Target, a dioxygenase from Neisseriaceae: MMSDFTEITQFIQTASSAEVRETLDFLLNECTLDQTPNAETVRQWLQILQQRGGKFEKMTMLCTEFLQDTEQ

Starting antibody Fv, with heavy (HC) and light (LC) chains each numbered sequentially: VH: EVQLVQSGAEVKKPGASVKVSCKASGYTSKKYSIHWVRQAPGQGLEWIGGITPRSGFTIYRRKFQGRVTMTADTSTSTVYMELSSLRSEDTAVYYCARRGKKGKYYWGQGTLVTVSS VL: DVQVTQSPSSLSASVGDRVTITCRSSQSIRSPFGLLGNSWYLHKPGKAPQLLIYEASKLESGVPDRFSGSGSGTDFTLTISSLQPEDFATYYCMQIYLRNNTFGQGTKVEIK

The two are predicted to dock like this:
Amino acid sequence: MMSDFTEITQFIQTASSAEVRETLDFLLNECTLDQTPNAETVRQWLQILQQRGGKFEKMTMLCTEFLQDTEQ
Amino acid sequence: EVQLVQSGAEVKKPGASVKVSCKASGYTSKKYSIHWVRQAPGQGLEWIGGITPRSGFTIYRRKFQGRVTMTADTSTSTVYMELSSLRSEDTAVYYCARRGKKGKYYWGQGTLVTVSS
Amino acid sequence: DVQVTQSPSSLSASVGDRVTITCRSSQSIRSPFGLLGNSWYLHKPGKAPQLLIYEASKLESGVPDRFSGSGSGTDFTLTISSLQPEDFATYYCMQIYLRNNTFGQGTKVEIK
């Protein structure tokens, strides 16, 4: 795998809430990857999801929970 | 160090249900998934589905959708797979497997489920 | 659901042969999610499956470098450059698409 999260960032901008939920739950809650997204990348995702509105509130919570865990 | 211990063998009649447990010891990370894979006699490996205990998210292979339920009890570090409406072709060894970093799998010992009249 | 098909279903080979096994998925895994997505396992009766290759081409720790993987999109290949006696086994490709794991039907490699 190319460990480039740019394509995922682009995907999050336009994908349905169901697709985003599945993708973020996998990336943030399962540790199968050699690389995980860093805090800067997840903050970028959080901003995007906040701009997309209330359908994405649960996904913003996944991001904030990850950021709280990562600061440790 | 991570070990997965499954419940013991089961003999069931067609139409019944079976619930297999998978208890993990040596848990150090909350970020993992548990997958269930079976192997019928003389057949290949067949993925049934998986669960992410932290979120409760499940995904099932379409073939099993409607017949399988996976649950997690994080307080006991145990995952369950329940398969209903059993048929003779469901006779198999059922494995749980933890998928961790780098895709490395830690396999349980297997649970033989026999479905016979 | 992703369908995964291996070719051949079985083959006969001698020690020292180069062996190539192919795997095709019904969906491209070139997308962000498919980049997680192709692995190869060795399976012998009575033993747990052994991971050989993950992320299409990365060699698992402890696996001999005679094993290599390649491919992208829908088509993936496992190559054994010089078959050894311990390599006679059944090989499975597996597609990982997020949490979905789909095994191919297996390729049995038998001694000629």

All structures and binding outcomes here are computed predictions, not measurements.

## Mutant 1: HC Gly100

Taken alone, HC glycine 100 to tyrosine is predicted to leave binding about the same. Neither version settles reliably on the target, so the new ring in CDR-H3 cannot be assigned a partner. The starting Fv remains the working design.

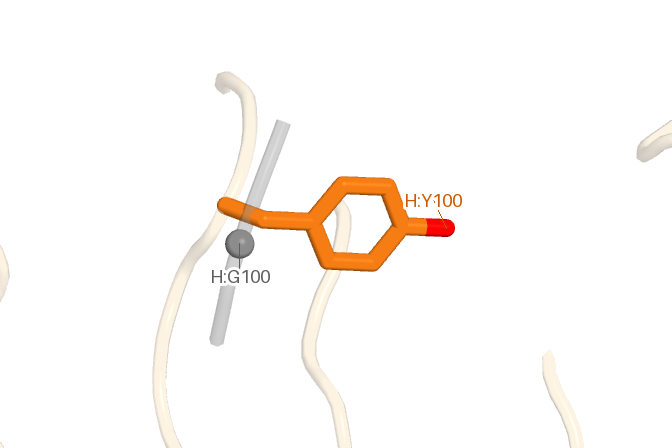
HC glycine 100 to tyrosine, with the old residue gray, the new one orange and no target residue (blue in close-ups) near enough to draw. Only one of the repeated predictions is pictured each time, with dashes for its possible hydrogen bonds; some don't hold up in repeat predictions, and the text doesn't count them.

## Mutant 2: LC Pro32

LC proline 32 to leucine, applied to the working design, yields a roughly equivalent binder in the prediction. The binding geometry is uncertain with either residue in CDR-L1, and the mutation is dropped.

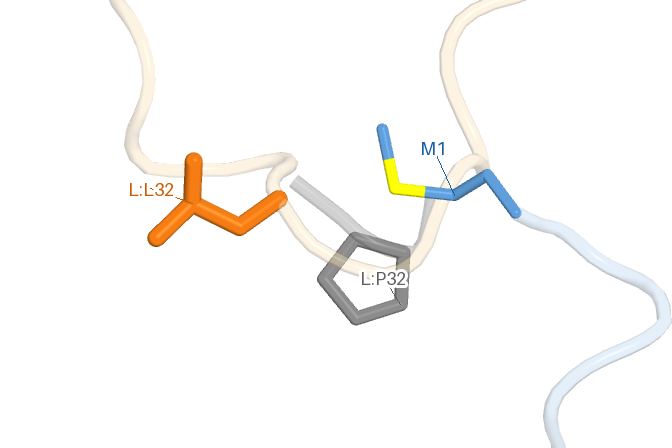
LC proline 32 to leucine, with target Met1.

## Mutant 3: HC Lys31, HC Thr52, LC Phe33

The mutations are HC lysine 31 to arginine, HC threonine 52 to serine and LC phenylalanine 33 to proline. Predicted verdict: about neutral for binding.

Unlike the working design, this mutant takes a defined position. HC Arg31 in CDR-H1 hydrogen-bonds to target Asn29 and the backbone of Leu28 and Glu65, rests against Phe66 and forms a salt bridge with Asp69. HC Ser52 in CDR-H2 grazes target Asp25 and Asn29, while LC Pro33 meets target Glu7. These contacts bring no clear computed gain, and the mutations are not kept.

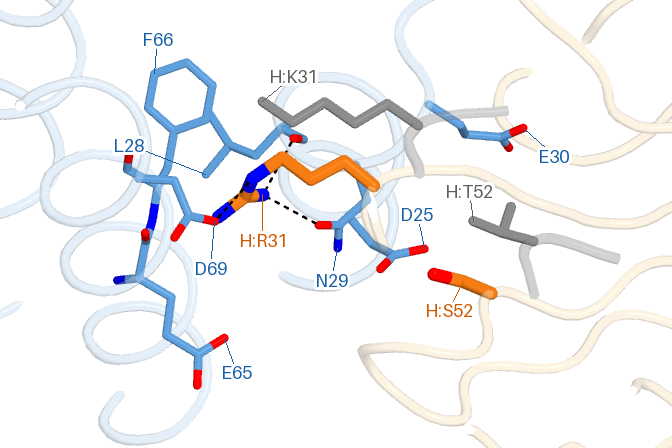
HC lysine 31 to arginine and threonine 52 to serine, with target residues including Asp25, Asn29 and Asp69.

## Mutant 4: LC Leu36

According to the prediction, LC leucine 36 to arginine makes the binder no better or worse at holding the target. Its placement stays unresolved with the added charge in CDR-L1, and the leucine is retained.

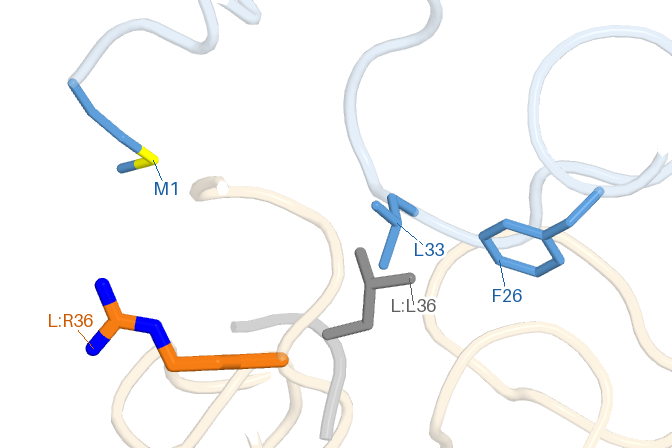
LC leucine 36 to arginine, with target Met1, Phe26 and Leu33.

## Mutant 5: HC Ser33, LC Phe33, LC Leu36

Taken together, HC serine 33 to aspartate, LC phenylalanine 33 to tyrosine and LC leucine 36 to tyrosine are predicted to weaken binding. They add an acid to CDR-H1 and phenol groups to CDR-L1, but there are no dependable contacts to explain the loss. All are discarded.

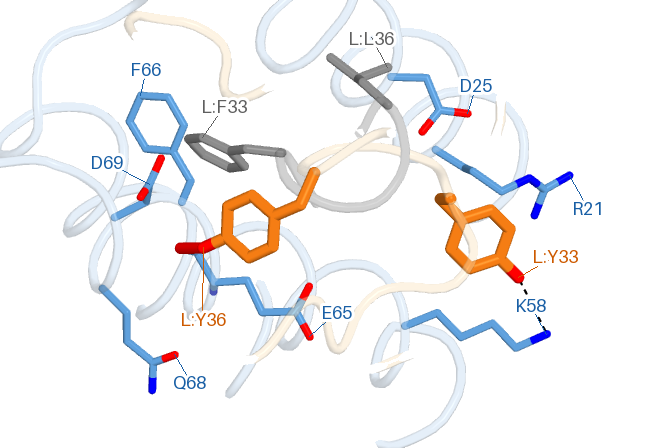
LC phenylalanine 33 to tyrosine and leucine 36 to tyrosine, with target residues including Arg21, Glu65 and Phe66.

## Mutant 6: HC Arg54, LC Asn38, LC Arg99

HC arginine 54 to lysine, LC asparagine 38 to leucine and LC arginine 99 to isoleucine, applied together, yield a tighter predicted binder.

The Fv now has a defined site. HC Lys54 in CDR-H2 lies against target Asn29 and pairs with Asp69. LC Ile99 in CDR-L3 brushes target Glu22, Phe26 and Glu30, while LC Leu38 in CDR-L1 makes no lasting contact. The gain cannot be assigned to any single mutation, and all three enter the working design.

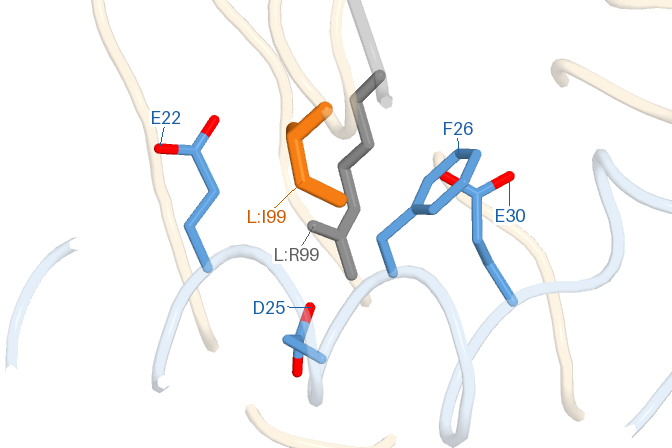
LC arginine 99 to isoleucine, with target Glu22, Asp25, Phe26 and Glu30.

## Mutant 7: HC Arg99

The mutation is HC arginine 99 to leucine. Predicted verdict: strongly destabilizing for binding. This CDR-H3 arginine forms a salt bridge with target Glu30 and a hydrogen bond to Thr32. Leucine can make neither, which may be why the mutant no longer docks reliably. The arginine stays.

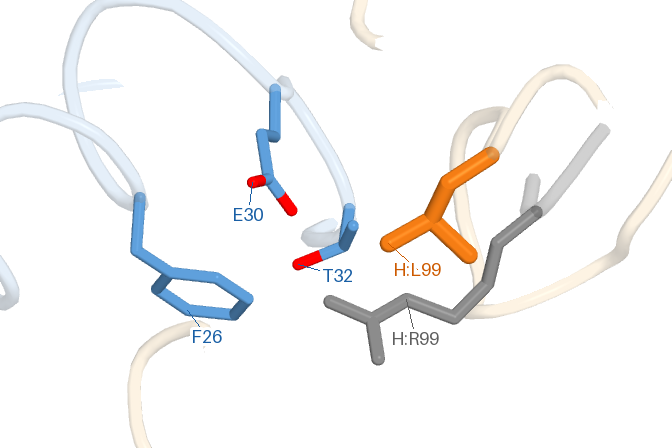
HC arginine 99 to leucine, with target Phe26, Glu30 and Thr32.

## Mutant 8: LC Asn100

According to the prediction, LC asparagine 100 to arginine makes the binder far better at holding the target. The asparagine in CDR-L3 hardly reaches target Glu22, whereas arginine forms a salt bridge with it. Greater length and positive charge probably both help.

Elsewhere, HC Lys31 gains contact with target Leu28, and HC Ile59 with target Glu22. HC Thr52 shifts its packing from target Asp25 and Asn29 to Glu30, which loses its hydrogen bond with HC Ser33. This mutant becomes the working design.

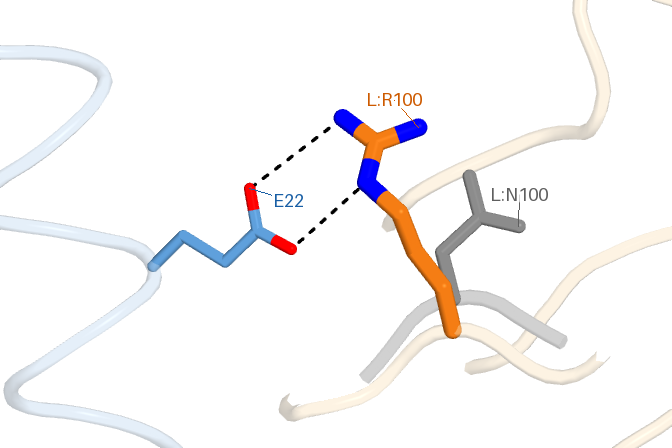
LC asparagine 100 to arginine, with target Glu22.

## Mutant 9: HC Phe57

Taken alone, HC phenylalanine 57 to arginine is expected to make binding much weaker. The CDR-H2 ring lies across Arg21, Glu22 and Asp25 on a target helix. Arginine gains a salt bridge with Asp25 but brings its positive charge close to Arg21.

LC Glu55 also ends up near a like charge, target Asp34, and hydrogen bonds to target Asp25 and Asn29 are lost. Repulsion and the missing ring plausibly outweigh the new ion pair. The mutation is rejected.

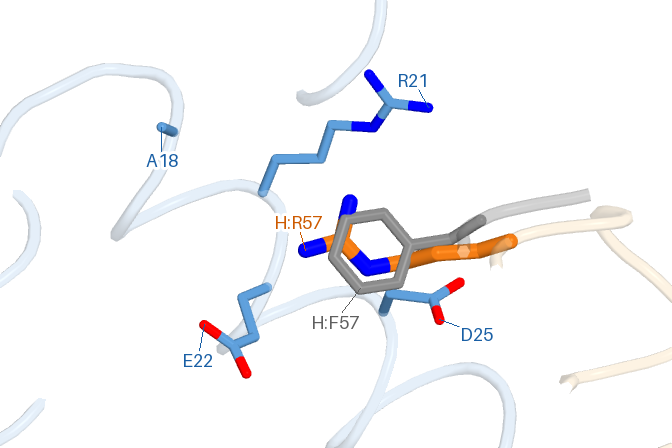
HC phenylalanine 57 to arginine, with target Ala18, Arg21, Glu22 and Asp25.

## Mutant 10: HC Arg99

HC arginine 99 to leucine, applied now to a design carrying LC Arg100, yields a far looser predicted binder. Leucine rests on target Thr32 but gives up the hydrogen bond there and the salt bridge to Glu30. HC Lys101 also loses its pairing with target Asp34. Nonpolar contact seems a poor substitute at this acidic loop, and the working design stands.

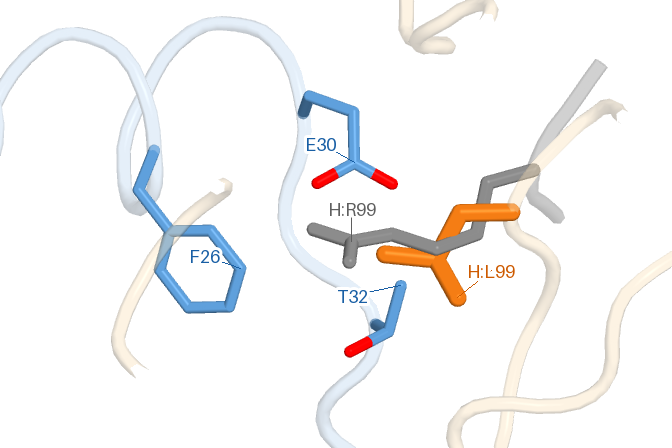
HC arginine 99 to leucine, beside target Phe26, Glu30 and Thr32.

## Mutant 11: HC Lys31, LC Leu35, LC Leu98

The mutations are HC lysine 31 to aspartate, LC leucine 35 to isoleucine and LC leucine 98 to tyrosine. Predicted verdict: strongly destabilizing for binding.

Beforehand, HC Lys31 hydrogen-bonds to the backbone of target Leu28 and lies along Asn29 and Glu30. LC Leu98 sits against target Glu22 and Phe26, and LC Leu35 has no steady partner. The mutant cannot be placed reliably. An acid near Glu30 or a bulky ring near Phe26 could be responsible, but the effects are not separated. None is kept.

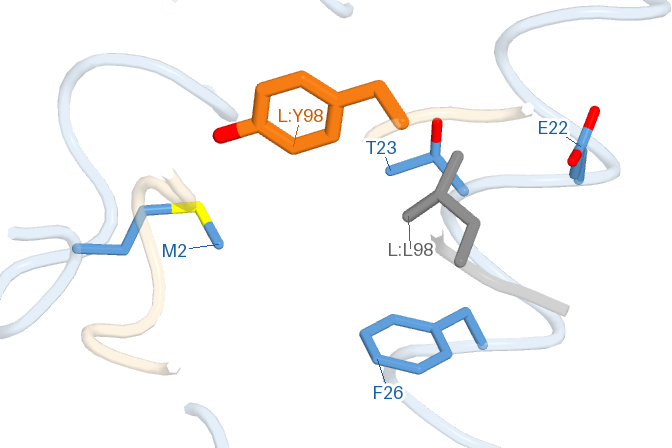
LC leucine 98 to tyrosine, overlaid on the earlier complex with target Met2, Glu22, Thr23 and Phe26.

## Mutant 12: LC Ile99

According to the prediction, LC isoleucine 99 to alanine makes the binder worse at holding the target. In the working design, isoleucine fits against target Phe26 and Glu30, which alanine only skims. The salt bridge from HC Lys101 to target Asp34 also goes. The position appears to need more nonpolar bulk than a methyl group, and isoleucine stays.

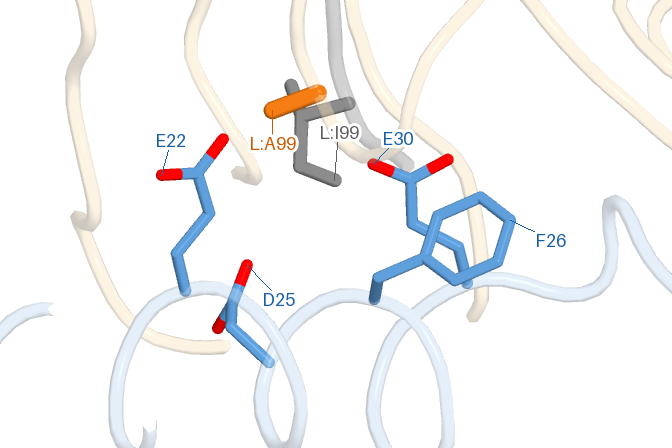
LC isoleucine 99 to alanine, with target Glu22, Asp25, Phe26 and Glu30.

## Mutant 13: LC Phe33

Taken alone, LC phenylalanine 33 to serine is predicted to loosen binding. The ring covers target Ile8 and Thr23, whereas the serine mutant makes a backbone hydrogen bond with target Glu7. HC Arg99 also loses its bond to target Thr32. The new polar contact probably fails to repay the lost hydrophobic burial, and the mutation is dropped.

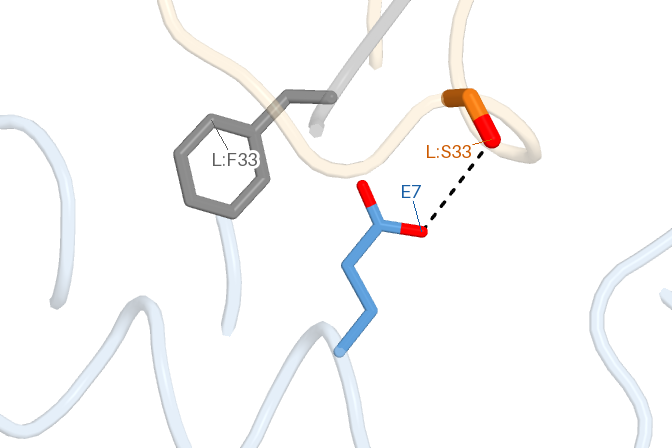
LC phenylalanine 33 to serine, with target Glu7.

## Mutant 14: HC Phe57, HC Gly100, LC Leu36

HC phenylalanine 57 to tyrosine, HC glycine 100 to alanine and LC leucine 36 to isoleucine, applied together, yield a looser predicted binder.

HC Tyr57 keeps the ring's contacts, and HC Ala100, like glycine, only grazes target Thr32. The clearest change is at LC position 36, where leucine touches target Phe26, Thr32 and Leu33 but isoleucine holds none of them. Its different branching may be the cause, though no mutant isolates it. The set is discarded.

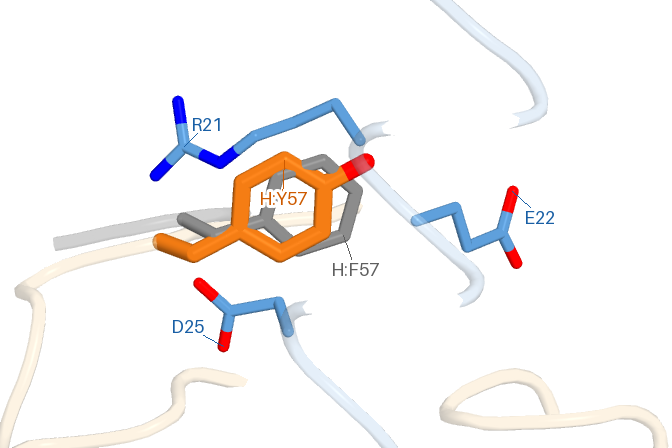
HC phenylalanine 57 to tyrosine, with target Arg21, Glu22 and Asp25.

## Mutant 15: HC Thr52

The mutation is HC threonine 52 to isoleucine. Predicted verdict: stabilizing for binding. Threonine hydrogen-bonds to target Asp25 and touches Glu30. Isoleucine gives up that bond but spreads across Asp25, Asn29 and Glu30, and HC Ser33 regains its hydrogen bond to target Glu30.

These gains apparently outweigh the loss of a backbone bond from HC Tyr32 to target Asn29, the HC Ile59 contact with target Glu22 and the HC Lys101 salt bridge to target Asp34. The mutation joins the working design.

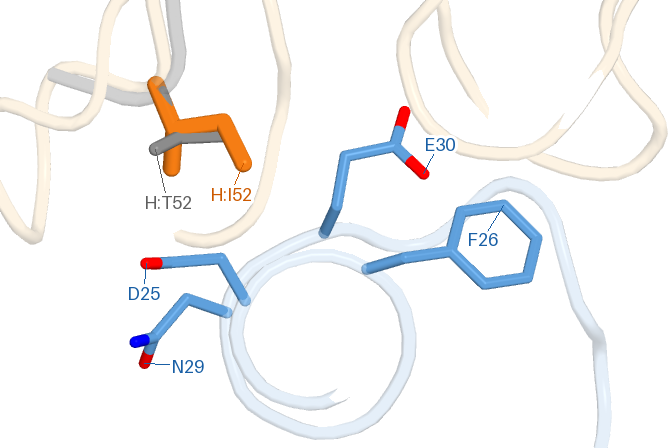
HC threonine 52 to isoleucine, with target Asp25, Phe26, Asn29 and Glu30.

## Mutant 16: LC Pro32

According to the prediction, LC proline 32 to leucine leaves the binder about as good at holding the target. Proline touches target Glu7, Ile8 and Phe11, while leucine keeps only Phe11. The contacts do not explain why the smaller footprint is tolerated. Proline is retained.

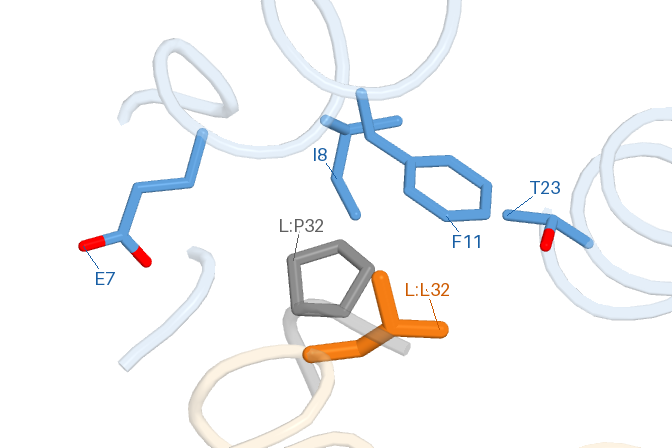
LC proline 32 to leucine, with target Glu7, Ile8, Phe11 and Thr23.

## What the predictions favor

The best design overall is mutant 15: VH: EVQLVQSGAEVKKPGASVKVSCKASGYTSKKYSIHWVRQAPGQGLEWIGGIIPKSGFTIYRRKFQGRVTMTADTSTSTVYMELSSLRSEDTAVYYCARRGKKGKYYWGQGTLVTVSS VL: DVQVTQSPSSLSASVGDRVTITCRSSQSIRSPFGLLGLSWYLHKPGKAPQLLIYEASKLESGVPDRFSGSGSGTDFTLTISSLQPEDFATYYCMQIYLIRNTFGQGTKVEIK

It carries HC Ile52 and Lys54 with LC Leu38, Ile99 and Arg100. Its interface is modelled with confidence, and its predicted binding is far better than that of the starting Fv.

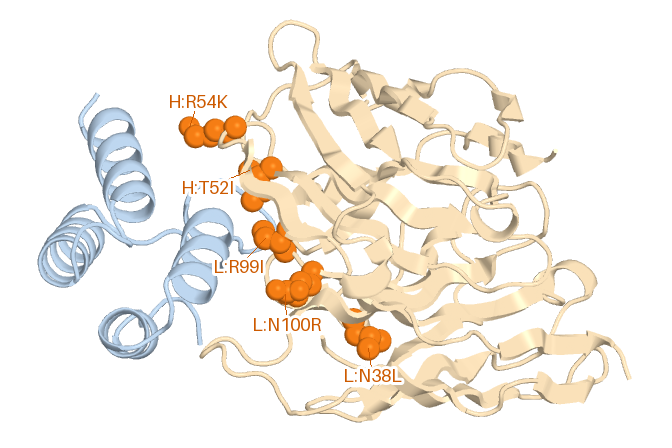
The final complex, with the target pale blue, the binder pale orange and side chains that differ from the start as orange spheres.

The predictions favor long, positive side chains facing the target's acids. The best-supported pairs are HC Arg99 with target Glu30 and LC Arg100 with target Glu22. HC Lys54, HC Lys102 and LC Arg30 add salt bridges to target Asp69, Asp34 and Glu19 respectively, though none is tested alone.

They also favor substantial nonpolar side chains: an aromatic ring at HC position 57 over target Arg21, Glu22 and Asp25, isoleucine at HC position 52 beside target Asn29, and phenylalanine at LC position 33 against target Ile8 and Thr23. LC Ile99 covers target Phe26 together with LC Leu36 and Leu98, although the evidence for those leucines comes only from combined mutations.

The predictions argue against removing the charge at HC position 99, shrinking LC Phe33 or Ile99, and placing a positive charge beside target Arg21, even when it gains a salt bridge.